Target, the PTS N-acetylglucosamine transporter subunit IIBC from Holdemania (possibly one domain of it): MRKFLIATHGTLASGIQNALRIITGEIDRVMVIDAFAGPENPVNQIQIYFDQLNDQDEVIILTDLPGGSVNQMLIRYVKRPQTHLVSGVNLSLVLALILDPGEMDTCSLIRQAIPEARQQMLYINEKVEQMSAELNAFF

Starting nanobody, numbered sequentially rather than by an antibody scheme: EVQLVESGGGLVQAGGSLRLSCAASGSTVRNSSVGWYRQAPGKQRVVVASIFIDNYIDYSNSVKGRFTISRDNAKNTVYLQMNSLKPEDTAVYYCWLKGNFRPLYWGQGTQVTVSS

The predicted pose of the binder on its target:
């Protein structure tokens, strides 16, 4: 089925997973790799994850930095059928992806979720200032 | 309530053209991802063309170069221009719309039949 692998430098991946558990209550499709956070070799952890997949499984891989070491370890896996690699992971992106009940094809879902997640990155001071300016103009 | 109403389907000979329209109400096409899926008899619904909220446009390989998706924000309408139609394009065409963290909404569908 559709599965998610979050792989990051340090415990960012586990932090996102913990937030997802609090918000959604269920994260069975989400696996994490906290690269360089412990003694395990990230290359080996990645290989074990992919070795355990069924050929029918679809995977969305979410990494922190584009072109970073974690991202580079995962690039080769995009050759696997139904495997998608996305960098720049944040909580909004993962939420947009996992909350789809399966109505969208995966490429369309990813392409829709990325700009949706970007739109959550707001300079809130500007939004408050804009609202105040609009209210003052009204009066 | 979001509503999507497709029009412009019909019967056309191979090599011909059709233009589909999808009038949206209850949400704006400007602030949404929009697109077209199609469903041939006995098959699953598949993607045809999409405009995402960042204005990125994507086409399935089977329609690239023949179909053009567009939208008119003032009329709140999505279009699909279909040129060089083939019998394989015969399907019910569904408009869809997705806002941020909103459900995916579907139109009722419009039939396109391409005769040889």
């Amino acid at each position: 089925m559709r599965k998610f692998l979050i792989a990051t430098h340090g415990t960012l991946a586990s932090g996102i997973q913990n937030a997802l558990r609090i918000i959604t209550g269920e994260i069975d499709r989400v696996m994490v790799i906290d690269a360089f956070a412990g003694p395990e070799n990230p290359v080996n952890q990645i290989q074990i994850y992919f070795d355990q997949l069924n050929d029918q499984d679809e995977v969305i891989i979410l990494t922190d930095l584009p072109g970073g070491s974690v991202n580079q370890m995962l690039i080769r896996y995009v050759k696997r059928p139904q495997t998608h690699l996305v960098s720049g992971v944040n909580l909004s992106l993962v939420l947009a992806l996992i909350l789809d009940p399966g109505e969208m094809d995966t490429c369309s879902l990813i392409r829709q979720a990325i700009p949706e997640a970007r739109q959550q990155m707001l300079y809130i001071n500007e939004k408050v200032e804009q609202m105040s300016a609009e209210l003052n103009a009204f009066f | 309530e979001v509503q999507l109403v497709e029009s412009g389907g019909g019967l056309v000979q191979a090599g011909g053209s059709l233009r589909l329209s999808c009038a949206a109400s209850g949400s704006t096409v400007r602030n949404s991802s929009v697109g077209w899926y199609r469903q041939a008899p006995g098959k699953q619904r598949v993607v045809v063309a999409s405009i995402f909220i960042d204005n990125y446009i994507d086409y399935s390989n089977s329609v690239k170069g023949r179909f053009t998706i567009s939208r008119d924000n003032a009329k709140n309408t999505v279009y699909l221009q279909m040129n060089s139609l083939k019998p394989e394009d015969t399907a019910v065409y569904y408009c869809w719309l997705k806002g941020n963290f909103r459900p995916l909404y579907w139109g009722q569908g419009t039939q396109v039949t391409v005769s040889s």

The site was a helical stretch of the target from Ser108 to Gln120, plus a neighbouring loop carrying Glu103, Met104 and Asp105. The nanobody's CDR2 lay along the helix, its CDR3 reached both helix and loop, and its framework met Asp105. Every structure and outcome here was computed, not measured in an assay.

The first candidate changed tyrosine 56 to glutamate in CDR2, and predicted binding was preserved. The tyrosine had rested against target Arg111, which the glutamate hardly reached despite its opposite charge. Small contacts appeared elsewhere, and the ring seemed dispensable. The starting sequence remained the best design so far.

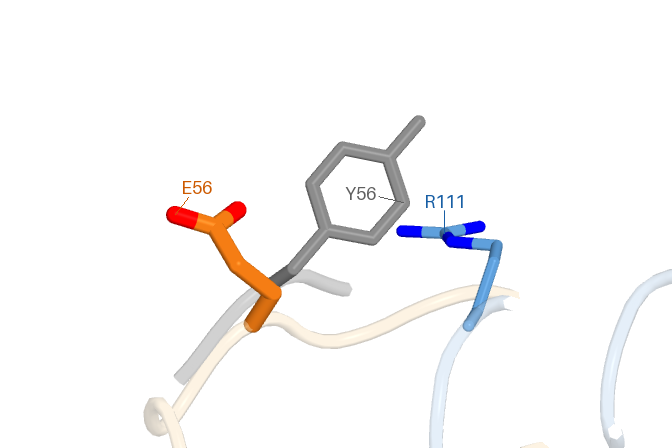
Tyrosine 56 to glutamate beside Arg111, with the old side chain gray, the new one orange and target residues blue. Here and below, any dashes link polar atoms that lie close in one sampled model; the text follows the consensus of the predictions, so the two can differ.

Phenylalanine 52 to histidine in CDR2, with phenylalanine 101 to valine in CDR3, gave a candidate expected to bind far less tightly. Phe52 had covered target Ser108, Arg111 and Gln112, and Phe101 had lain against Ala96, Glu116 and Gln120. Shrinking both may have cost too much packing, but the model found no reliable pose to inspect.

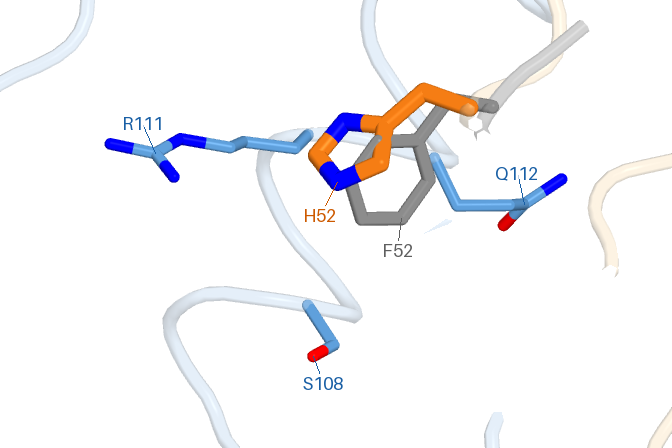
Phenylalanine 52 to histidine, overlaid on the earlier pose, with target Ser108, Arg111 and Gln112.

With asparagine 100 to valine in CDR3, predicted binding deteriorated sharply. The asparagine had touched target Glu116 and hydrogen-bonded to Gln119, a bond valine's side chain cannot make. That may have mattered in this version of the loop, although the new placement was uncertain.

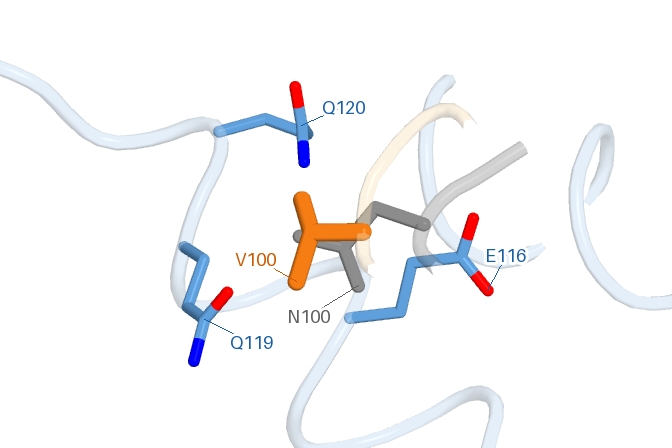
Asparagine 100 to valine near target Glu116, Gln119 and Gln120.

Modelled binding was badly impaired by serine 50 to alanine, lysine 98 to arginine, phenylalanine 101 to histidine and leucine 104 to threonine together. Ser50 in CDR2 had only grazed target Ser108, but the CDR3 mutations disturbed packing on Gln112, on the patch around Glu116, and on Glu103 and Met104. No dependable complex emerged, and no single mutation could be blamed.

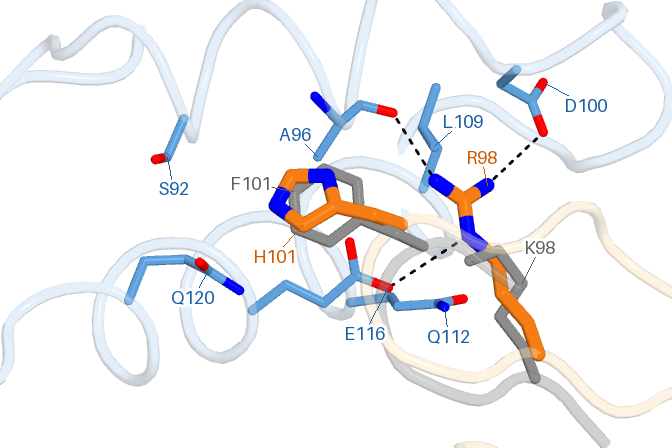
Phenylalanine 101 to histidine and lysine 98 to arginine, with target residues including Ala96, Gln112, Glu116 and Gln120.

Taken alone, leucine 104 to methionine was predicted to bind about as tightly as the best design so far. Both side chains lay against target Glu103 and Met104, suggesting that a flexible hydrophobe of similar size could do the same job. Leucine stayed.

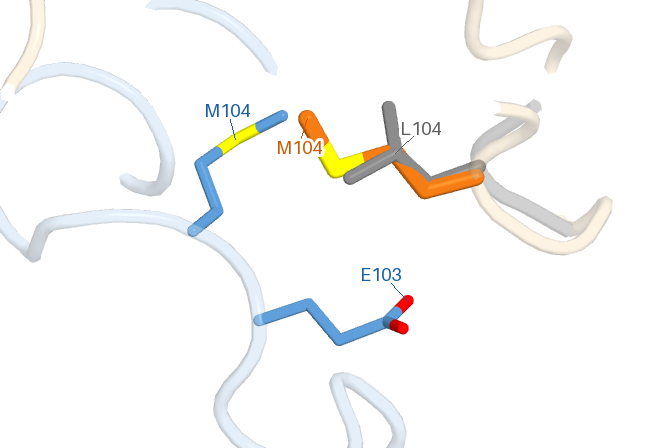
Leucine 104 to methionine against target Glu103 and Met104.

For serine 33 to leucine, tyrosine 56 to isoleucine, aspartate 58 to glutamate and phenylalanine 101 to methionine, computed binding fell steeply. Ser33 in CDR1 had just brushed target Gln112, while Asp58 in CDR2 had formed a salt bridge with Arg111. Lengthening that acid could have spoiled the geometry, but with four mutations and no trustworthy pose, this was only a guess.

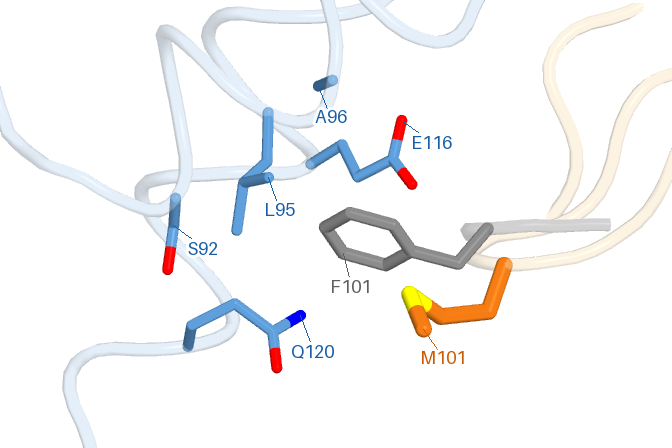
Phenylalanine 101 to methionine, overlaid on the earlier pose, near target Ala96, Glu116 and Gln120.

Under phenylalanine 52 to tyrosine, tyrosine 56 to glycine, asparagine 100 to valine and phenylalanine 101 to threonine, predicted binding improved. Tyr52 kept target Arg111 and Gln112 but left Ser108, and Gly56 largely gave up Arg111. Val100 packed across Glu116, Gln119 and Gln120, while Thr101 released Ala96 and retained the backbone hydrogen bond to Glu116. The binder's Ile53 also reached Gln119, and its Trp106 hydrogen-bonded to Glu103.

The same valine had fared badly alone, so its effect evidently depended on the other mutations. Perhaps a smaller neighbour at 101 let it settle against the helix. All four were carried forward in the new best design so far.

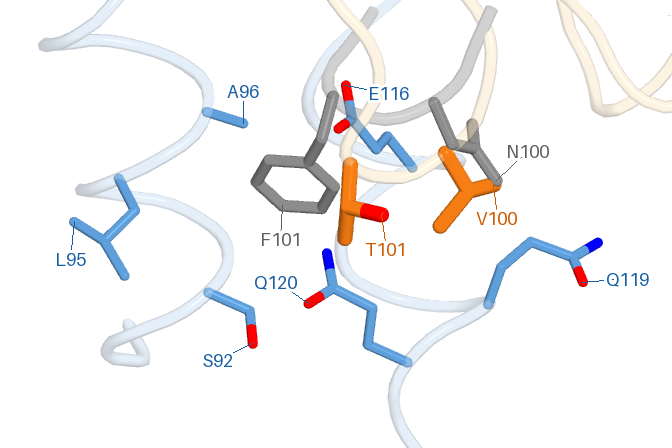
Phenylalanine 101 to threonine and asparagine 100 to valine, with target residues including Glu116, Gln119 and Gln120.

A candidate combining serine 33 to methionine, isoleucine 53 to arginine, aspartate 54 to threonine and threonine 101 to proline was expected to bind much more weakly. Its placement was unresolved. In CDR2, Ile53 and Asp54 had both touched target Pro115, a nonpolar surface with little to offer arginine. Proline also lacks a backbone NH, so it may have removed the hydrogen bond from 101 to Glu116.

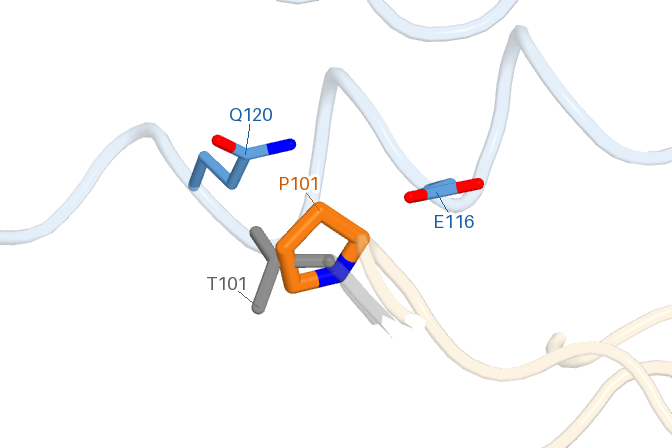
Threonine 101 to proline, overlaid on the earlier pose, with target Glu116 and Gln120.

With isoleucine 53 to leucine and threonine 101 to asparagine, modelled binding strengthened. Leu53 covered the same target residues as before: Pro115, Glu116 and Gln119. Asn101 kept the backbone bond to Glu116 and hydrogen-bonded to Gln120, where threonine had only packed, although Val100 lost touch with Gln119. Pairing two amides was a plausible source of the gain, but neither mutation was tested alone. Both were kept.

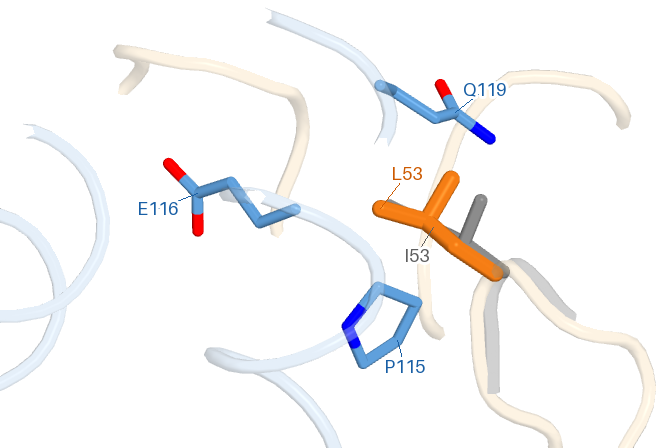
Isoleucine 53 to leucine against target Pro115, Glu116 and Gln119.

Predicted binding was severely impaired by leucine 53 to lysine, tryptophan 96 to phenylalanine, asparagine 101 to serine and leucine 104 to lysine. The binder's Trp96 and Leu104, both in CDR3, had packed on target Met104. The candidate put charges at two hydrophobic contacts and shortened the partner of Gln120. Any of this could have hurt, and no credible pose was found.

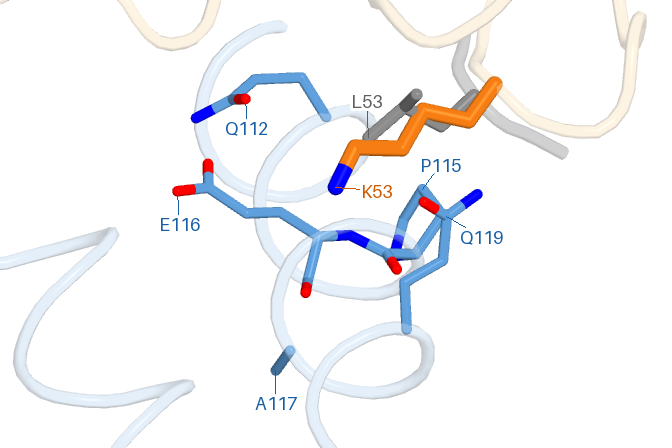
Leucine 53 to lysine, overlaid on the earlier pose, near target Pro115, Glu116 and Gln119.

On its own, tryptophan 96 to isoleucine was expected to bind far less tightly than the best design so far. The broad indole had lain against target Met104, and aromatic faces pair well with methionine. The model could no longer place the binder reliably, suggesting that the ring was needed for this contact or to support CDR3.

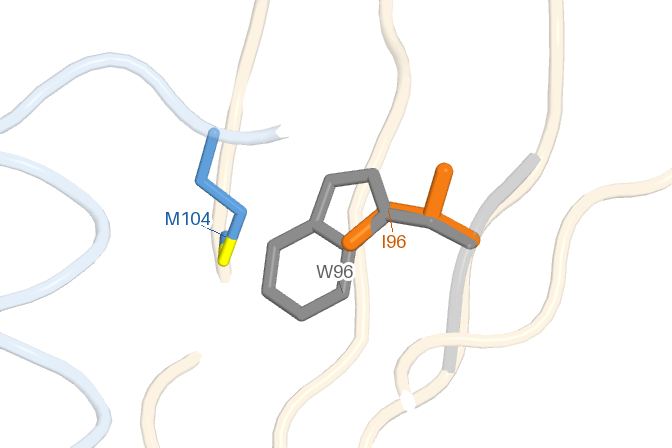
Tryptophan 96 to isoleucine, overlaid on the earlier pose, beside target Met104.

For glycine 56 to leucine, computed binding dropped drastically. Glycine had scarcely met target Arg111, so the old contacts offered no explanation, and the new pose was uncertain. Tyrosine and glutamate had both fitted here in the starting background, so any need for glycine's small size or flexibility may have come with the later mutations.

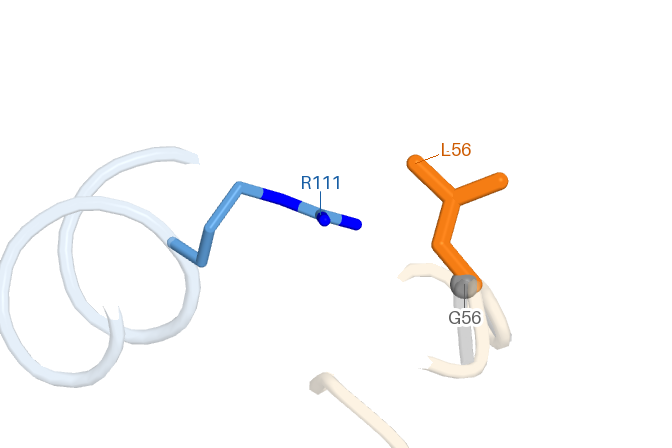
Glycine 56 to leucine, overlaid on the earlier pose, beside target Arg111.

Modelled binding was greatly impaired under tyrosine 52 to phenylalanine, leucine 53 to isoleucine, asparagine 101 to phenylalanine and leucine 104 to isoleucine. Yet Phe52 regained target Ser108, Ile104 touched Glu103 as well as Met104, and Phe101 spread onto Ser92, Leu95 and Ala96. The hydrogen bond to Gln120 disappeared, as did Val100's packing there. Those losses may have outweighed the wider contact, though the four mutations could not be separated.

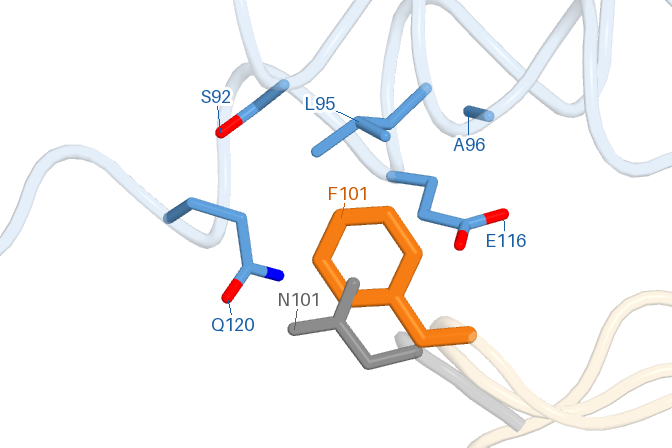
Asparagine 101 to phenylalanine among target Ser92, Leu95, Ala96, Glu116 and Gln120.

Taken alone, valine 100 to serine was predicted to bind less tightly. Serine gained a hydrogen bond to target Gln119 but gave up valine's packing on Glu116 and Gln120. With Asn101 next door, covering the carbon portions of those side chains seemed worth more than the polar contact, unlike in the starting design. Valine stayed.

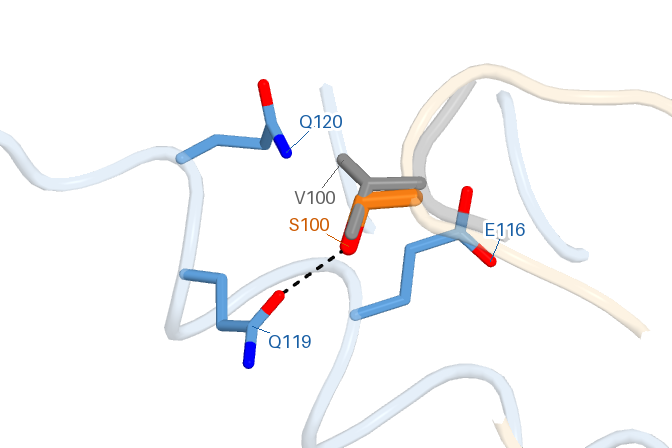
Valine 100 to serine near target Glu116, Gln119 and Gln120.

With serine 50 to asparagine, predicted binding improved. Serine had sat at the limit of contact with target Ser108, and the longer amide reached it to form a hydrogen bond. As the only mutation, it earned the credit, probably through that bond, and this candidate became the best design so far.

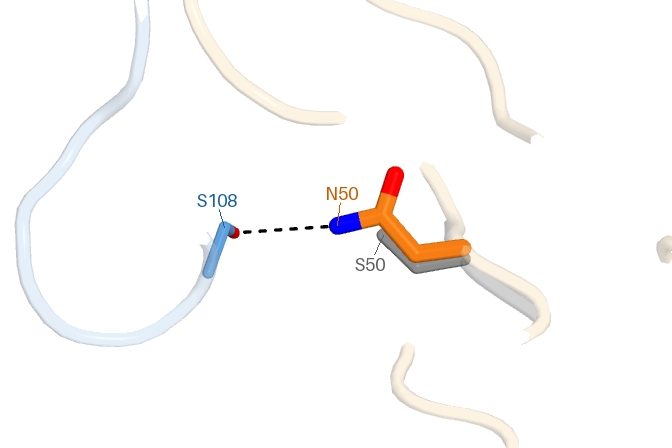
Serine 50 to asparagine beside target Ser108.

Computed binding was heavily impaired by asparagine 50 to glutamine, leucine 53 to glutamate, aspartate 54 to isoleucine and glycine 56 to tyrosine. Glutamine may have overshot target Ser108, and Glu53 would have brought a negative charge close to Glu116. Without a convincing pose, neither idea could be checked.

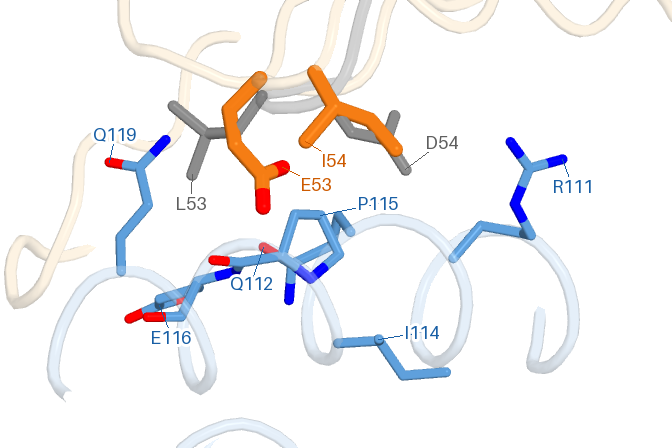
Leucine 53 to glutamate and aspartate 54 to isoleucine, overlaid on the earlier pose, with target residues including Pro115, Glu116 and Gln119.

A candidate with tyrosine 52 to phenylalanine, leucine 53 to isoleucine, aspartate 54 to glycine and glycine 99 to leucine was expected to bind far more weakly. It removed a side chain that had touched target Pro115 and added bulk in CDR3 where glycine had skimmed Glu116. The docking was unreliable, and the cause stayed open.

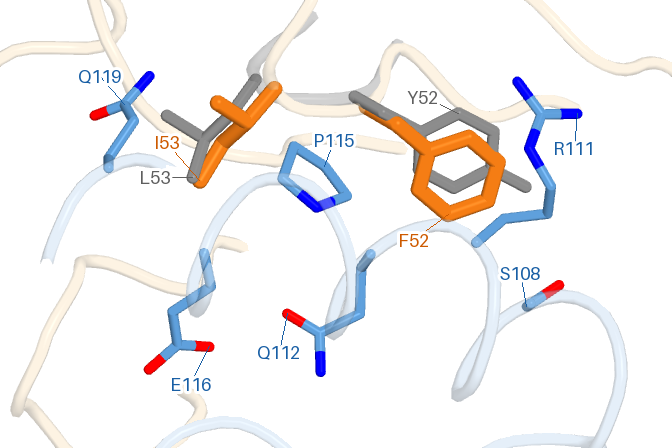
Leucine 53 to isoleucine and tyrosine 52 to phenylalanine, overlaid on the earlier pose, along target residues including Arg111, Gln112, Pro115 and Glu116.

The best design overall was the one that gained Asn50, and it also carried Tyr52, Leu53, Gly56, Val100 and Asn101. It had a confidently modelled interface and was predicted to bind far better than the start.

Final nanobody: EVQLVESGGGLVQAGGSLRLSCAASGSTVRNSSVGWYRQAPGKQRVVVANIYLDNGIDYSNSVKGRFTISRDNAKNTVYLQMNSLKPEDTAVYYCWLKGVNRPLYWGQGTQVTVSS

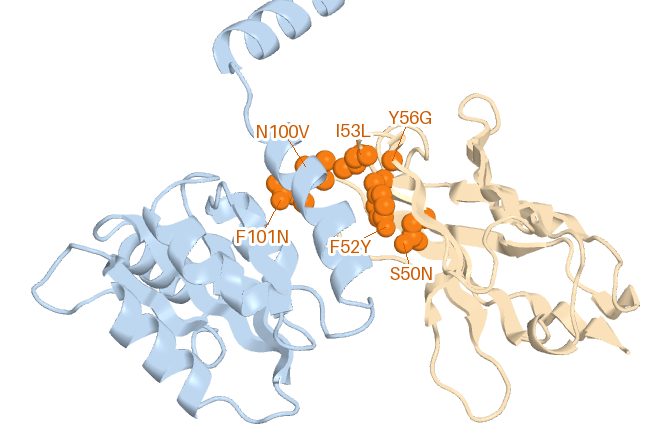
The whole final complex, with the target pale blue, the binder pale orange and side chains that differ from the start as orange spheres.

Along the target helix, the predictions favored short amides at binder positions 50 and 101 to hydrogen-bond with Ser108 and Gln120. Between them, they favored tyrosine at 52 over Arg111 and Gln112, an aliphatic residue at 53 over Pro115, and valine at 100 against Glu116 and Gln120, provided its accompanying mutations were present. The binder's Asp58 and Lys98 formed salt bridges with Arg111 and Glu116, and its Asp54 touched Pro115, though none was tested alone.

At the target loop, the predictions favored tryptophan at binder position 96 and leucine or methionine at 104 against Met104. Framework Tyr37 and Val47 held Asp105, and Trp106 held Glu103.

The clearest things to avoid were isoleucine at 96 and, in the improved background, leucine at 56 or serine at 100. Charges at 53 and proline at 101 also looked unfavorable, but were only seen alongside other mutations.